# Minibinder variants against a short-chain dehydrogenase reductase

The target is short-chain dehydrogenase reductase SDR from Lactobacillaceae.

Target sequence: MTQTLVLVGIGKSGLGEAIIKRFAQANFKIILMGRNQAKLLATQTKLATEQIPVTIQQLNLTDSDSIRRAFSAIDQIDVLIYNAVARRSVESKDLSRQAAERDFAITVGGAIDCVQAALSKLNPENSAILFTGGGVALKPAIANSSMSLDKAALRNYAFGLAKNLQQRHVYVGTVTITQGVRPDSDYAPDKISAAYWQLYQVQPQNFEIII

Starting binder: DDDDYDYFNNKKYFEDLMKAKNFKDLAKFYEKYFGGPPPPFIKNVKKYKKDMIRNYLKYGGPFKVDKKYLYKKLKE

Computed backbone of the complex, before any changes:
């Protein structure tokens, strides 16, 4: 009985690769989704040299039909991790509506669409939806106002979803990361990725691990 | 346009980090970019800054930065 991880967004910090490695250690089949086909292929090739096979699937997080099509070929999902985020250097007083809406579409809108596309595919006996959160959801960063807004919204959505899906044996939770990813520290990619596994295994009733 | 989702100014971020000379400066940097204090185990601001540059050179980053600039900062 092979379990499946769907990871949306590899990121740029090494966290996505570390998440994949942690779940592959537990013999999960890995499906990696992202926008850039060349980057997906490069990541797949790199992980193959480490004996970690990854299925890649292109999607556009601003296009609901694209997301639906990306999930259509998947039979069953045991863990869905939404790790995609829009980043923008902007202070609150300078944030335009148009920029905020564009960023929201990626960080929050894409998450909602991915959840909707995954619902019929989730293992009905035990499955999880996990979100990459940020400390900025709790205390906004002056230079990261758009992401701060979106991570707060995403956290709120995740908690509501957690309550909705409890009866369906679907755990929902967030890993709320309060520091930058930094090798050779408590925030190294491999140490942060352990929090996703812990969230999946322990399933704390407050729906969150803050690190 | 492979980075449609990323409008983060890595140059400004690194410039602000390089300006930090002590823990008070580093705390202001962290409040600006992360909304909270630096991790308490950071013991040497100068070493921390060089480690951040080394991480960027090793793993890449979300914004292309002139490698000559980064190597210059490592030698300082």
């Amino acid at each position: 009985m092979t379990q499946t991880l769907v990871l949306v967004g590899i990121g740029k910090s090494g966290l996505g690769e570390a998440i994949i490695k942690r779940f592959a250690q537990a013999n999960f089949k890995i499906i990696l989704m992202g926008r850039n086909q060349a980057k997906l292929l490069a990541t797949q090739t790199k992980l193959a040299t480490e004996q970690i096979p990854v299925t890649i699937q292109q999607l556009n997080l601003t296009d609901s039909d694209s997301i639906r099509r990306a999930f259509s070929a998947i039979d069953q999902i045991d863990v869905l991790i939404y790790n995609a985020v829009a980043r923008r250097s902007v202070e609150s007083k300078d944030l335009s509506r148009q920029a905020a809406e564009r960023d929201f579409a990626i960080t929050v809108g894409g998450a909602i669409d991915c959840v909707q596309a995954a619902l019929s595919k989730l293992n009905p006996e035990n499955s999880a939806i996990l979100f990459t959160g940020g400390g900025v959801a709790l205390k906004p960063a002056i230079a990261n106002s758009s992401m701060s807004l979106d991570k707060a919204a995403l956290r709120n959505y995740a908690f509501g979803l957690a309550k909705n899906l409890q009866q369906r044996h679907v755990y929902v939770g967030t890993v709320t990361i309060t520091q930058g990813v930094r090798p050779d520290s408590d925030y190294a990619p491999d140490k942060i990725s352990a929090a996703y596994w812990q969230l999946y295994q322990v399933q704390p009733q407050n729906f969150e691990i803050i690190i | 346009d492979d980075d449609d989702y990323d409008y983060f100014n890595n140059k400004k971020y690194f410039e602000d980090l390089m300006k930090a000379k002590n823990f008070k400066d580093l705390a202001k940097f962290y409040e600006k970019y992360f909304g909270g204090p630096p991790p308490p185990f950071i013991k040497n601001v100068k070493k921390y800054k060089k480690d951040m540059i080394r991480n960027y050179l090793k793993y890449g980053g979300p914004f292309k930065v002139d490698k000559k600039y980064l190597y210059k900062k490592l030698k300082e």

All structures and binding outcomes here are computer predictions, not measurements.

## The central loop and the N-terminal stretch

As a result of changing G to Q at position 36, predicted affinity increases. Glycine in this binder loop has no steady partner, whereas glutamine hydrogen-bonds to the backbone of target G135 and rests against T178. That added reach plausibly explains the gain, and this variant becomes the parent.

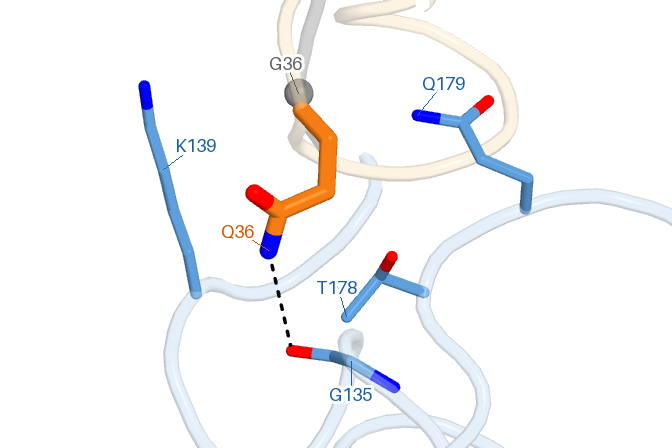
G to Q at position 36, with the old side chain gray, the new one orange, and target G135, K139, T178 and Q179 blue. Dashes in these pictures mark polar contacts in a single prediction; some don't hold up in repeat predictions, and the text doesn't count them.

Modeling suggests that, upon changing D to S at position 3 and D to W at position 6, the binder loses much of its affinity. In the parent, D3 touches target N36, and D6 forms salt bridges with target K12 and R87. The variant cannot be placed reliably. Losing an acid between two basic residues is a reasonable suspect, though neither edit is isolated.

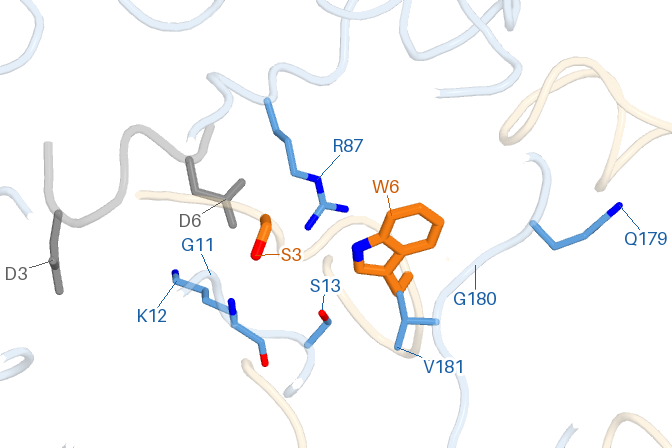
D to S at position 3 and D to W at position 6, with target K12, S13 and R87.

With Q to N at position 36 and M to Q at position 52, the binder is predicted to rank far below the parent, and it has no dependable pose. Asparagine may be too short to reach target G135, while glutamine may pack less well than methionine against target R182.

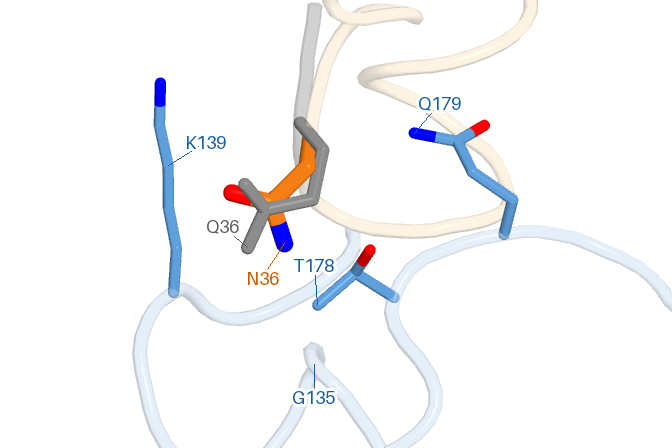
Q to N at position 36, with target G135 and T178.

For the variant with F to Y at position 8 and Q to G at position 36, the modeled interaction suffers badly. Glycine removes the side chain that reaches target G135 and T178, and tyrosine adds a hydroxyl where F8 meets target R87 and N144. The new contacts are too uncertain to divide the blame.

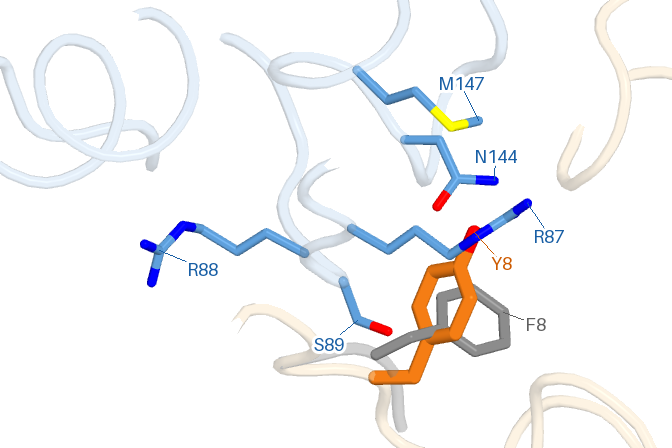
F to Y at position 8, with target R87, S89 and N144.

After changing D to K at position 1, predicted affinity will probably stay put. D1 only grazes target R35 and lysine finds no steady partner, so charge seems unimportant at this tip. The parent is kept.

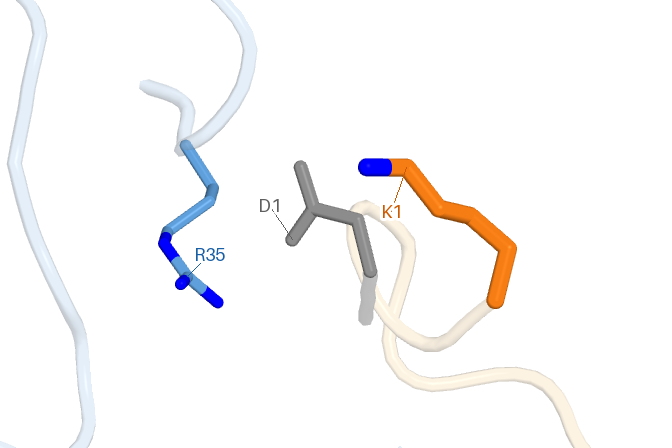
D to K at position 1, with target R35.

## Side-chain packing around the site

If F to Y at position 8 and Y to F at position 48 go ahead, the parent is expected to remain the better binder. One ring gains a hydroxyl near target R87 and N144, and the other loses the hydroxyl that bonds to target R182. No reliable pose emerges to show which matters.

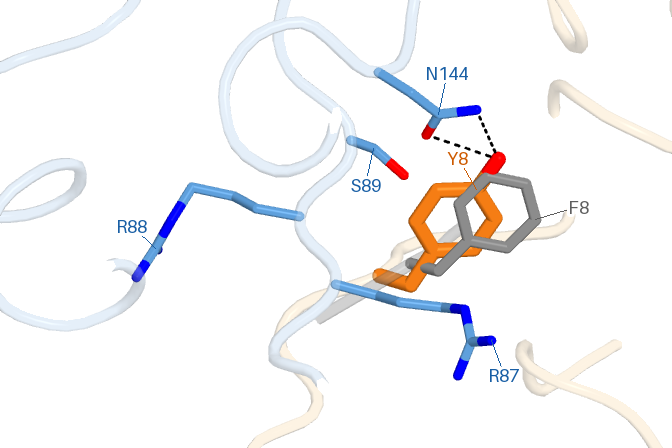
F to Y at position 8, with target R87, R88, S89 and N144.

As a result of changing Y to V at position 33, computed affinity drops sharply and the binding mode becomes uncertain. Y33, in the binder's second helix, lies against target A143 while its backbone bonds to target N144. Valine is smaller and less suited to helices, so it may disturb both contacts.

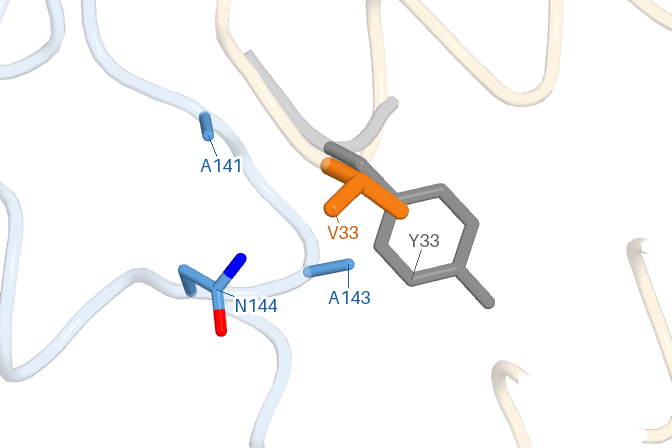
Y to V at position 33, with target A141, A143 and N144.

Modeling suggests that, upon changing Q to A at position 36 and P to S at position 39, the binder loses a great deal of affinity and has no trustworthy pose. Alanine cannot make glutamine's bond to target G135. Serine may also loosen the loop where proline sits against target Q179.

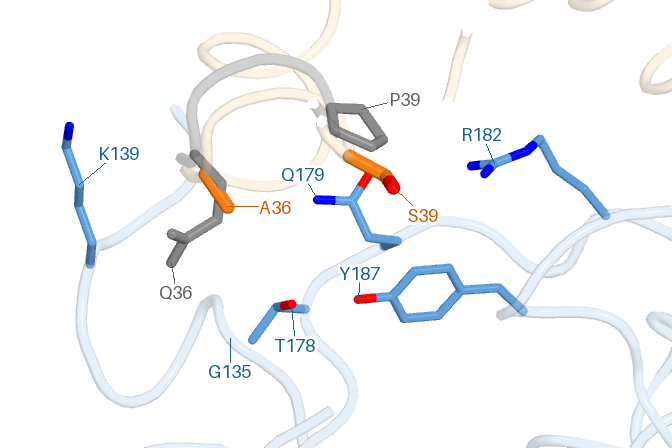
Q to A at position 36 and P to S at position 39, with target G135, T178 and Q179.

With Y to M at position 5, the binder likely ranks below the parent in predicted binding. Y5 nestles among target R35, L61, A86 and I106 and hydrogen-bonds to the L61 backbone. The variant's placement is unclear, but flexible methionine offers neither the flat ring nor the hydroxyl, which could explain the loss.

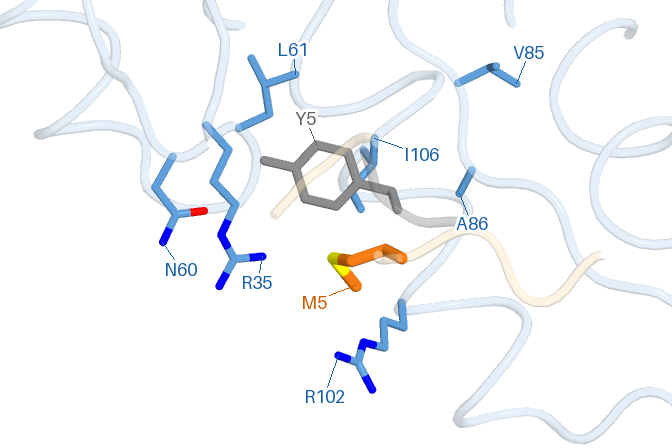
Y to M at position 5, with target R35, L61, A86 and I106.

## Around target Q179 and R182

For the variant with Y to F at position 48 alone, the predicted interaction is essentially unaffected, and the parent stays. The ring, in the binder's third helix, still lies against target R182, so the lost hydrogen bond seems dispensable. This points to tyrosine at position 8 as the liability in the earlier pairing.

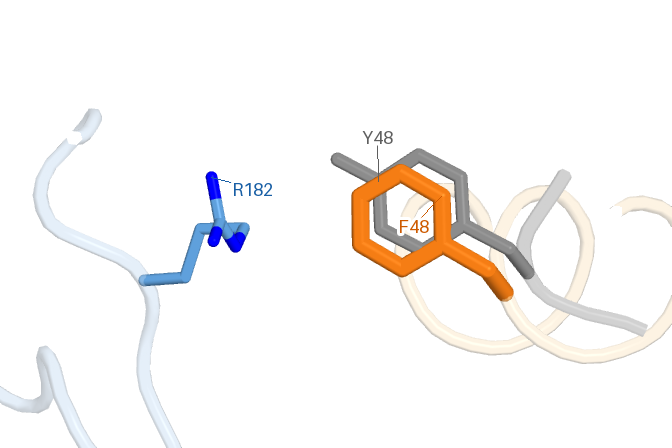
Y to F at position 48, with target R182.

After changing F to S at position 41 and F to G at position 63, affinity is expected to increase greatly. F41 lies against target D186 and Y187, while serine instead hydrogen-bonds to target R182. Binder I42 also gains contact with that arginine, and binder N55 and Y59 reach target S13. Position 63 has no steady contact before or after, but glycine could help the chain settle differently, so neither edit gets sole credit. Both carry forward.

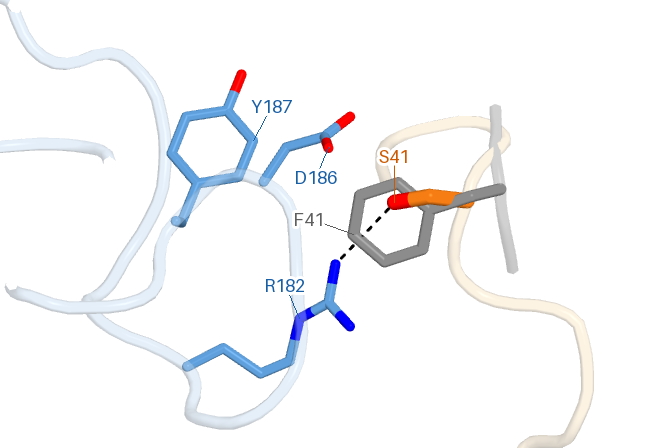
F to S at position 41, with target R182, D186 and Y187.

If N to A at position 10 and Y to Q at position 30 go ahead, the parent is predicted to be outperformed. Position 10 has no steady target contact either way, and both residues at position 30 hydrogen-bond to target Q179, so the local contacts do not explain the gain. Alanine may stabilize the first helix. Elsewhere, binder D51 gains packing with target R182 and P183, while binder D6 and F8 lose contacts with target R87. This variant is the new parent.

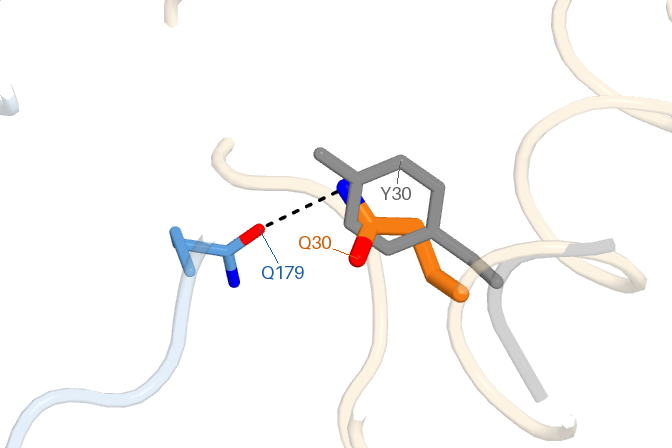
Y to Q at position 30, with target Q179.

## The N-terminal tip

As a result of changing D to E at position 1 and D to Q at position 3, predicted affinity holds. Both positions trade faint contacts around target K12 for equally faint ones with target R35, and binder D4 loses its salt bridge to that arginine. Neither edit is kept.

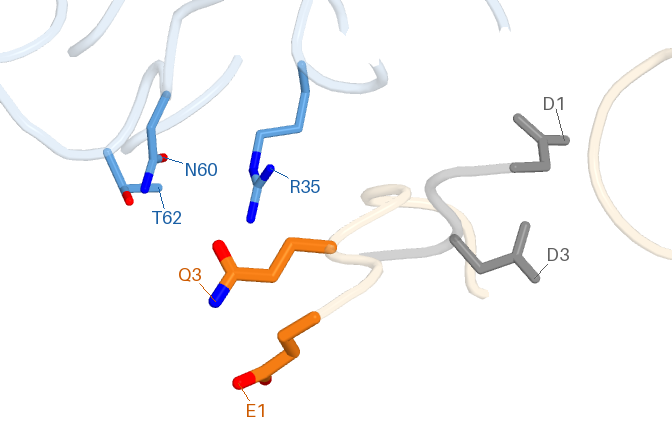
D to E at position 1 and D to Q at position 3, with target R35, N60 and T62.

Modeling suggests that, upon changing D to S at position 2 and I to V at position 42, the binder retains its affinity. Serine replaces packing against target N36 with hydrogen bonds, and valine, like isoleucine in this parent, only brushes target R182. The parent is unchanged.

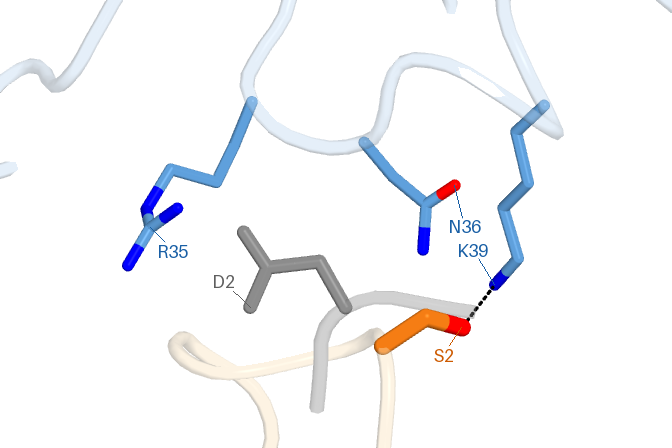
D to S at position 2, with target R35, N36 and K39.

## The helical contacts

With E to D at position 31 and K to Y at position 32, the binder is expected to rank alongside the parent, which stays. Position 31 only skims target P140 to I142. Tyrosine adds a hydrogen bond to target E91 and more packing, while keeping the backbone bonds to target I142 and A143. The backbone may be what counts here.

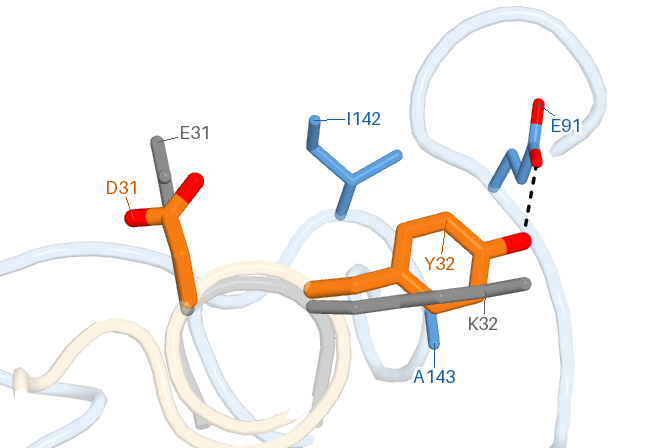
E to D at position 31 and K to Y at position 32, with target E91, I142 and A143.

For the variant with F to T at position 8 and Y to Q at position 59, the computed interaction suffers. Position 8 makes only glancing contacts either way, but Y59 covers target S13 and G14, which glutamine hardly reaches. Losing that ring is a plausible cause, though the edits are not separated. The salt bridge from binder D4 to target R35 and the bond from binder Q30 to target Q179 also disappear.

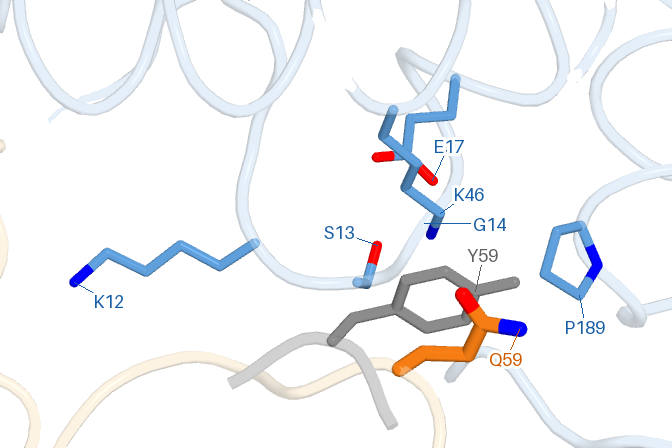
Y to Q at position 59, with target K12, S13 and G14.

After changing K to Y at position 32 and F to Y at position 34, predicted affinity will probably stay put. Y32 again reaches target E91, and Y34 lies against target Q179 and G180 as phenylalanine does, suggesting that the ring suffices. Neither edit carries forward.

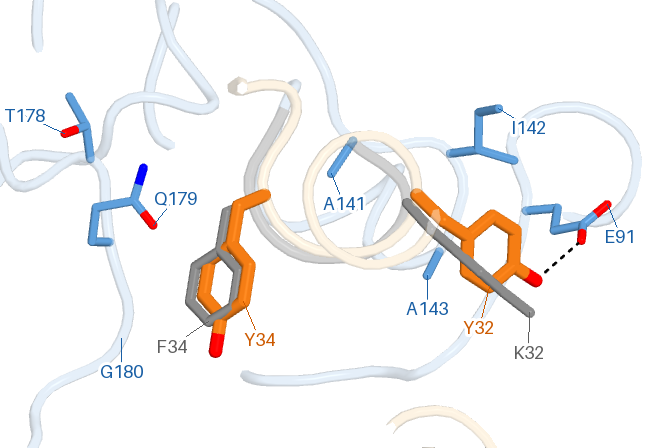
K to Y at position 32 and F to Y at position 34, with target E91, A143, Q179 and G180.

## What the target wants

The best design is predicted to bind far better than the start. It carries N to A at position 10, Y to Q at 30, G to Q at 36, F to S at 41 and F to G at 63.

Final binder: DDDDYDYFNAKKYFEDLMKAKNFKDLAKFQEKYFGQPPPPSIKNVKKYKKDMIRNYLKYGGPGKVDKKYLYKKLKE

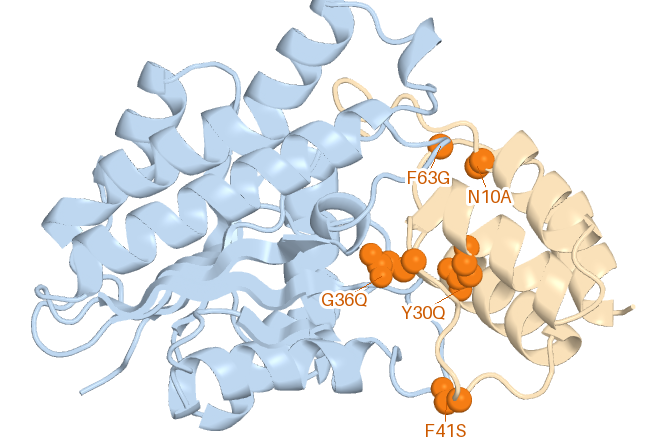
The final complex, with the target pale blue, the binder pale orange and the side chains that differ from the start as orange spheres.

The predictions favor backbone pairing from binder positions 5, 7 and 9 to target R87 and S89, and from positions 32 and 33 to target I142 through N144. They prefer tyrosine at binder positions 5 and 33, and probably at 59, while either phenylalanine or tyrosine serves at 34 and 48. Glutamine at 36 reaches target G135, and the third helix supplies packing around target R182 and P183. Serine at 41 with glycine at 63, and alanine at 10 with glutamine at 30, are favored as pairs.

The N-terminal tip and the side chain at 32 look tolerant. Paired edits suggest keeping binder D6 for its salt bridge to target K12, along with binder F8, P39 and M52. The predictions argue most clearly against shortening Q36 or replacing the rings at positions 5 and 33 with smaller aliphatic side chains.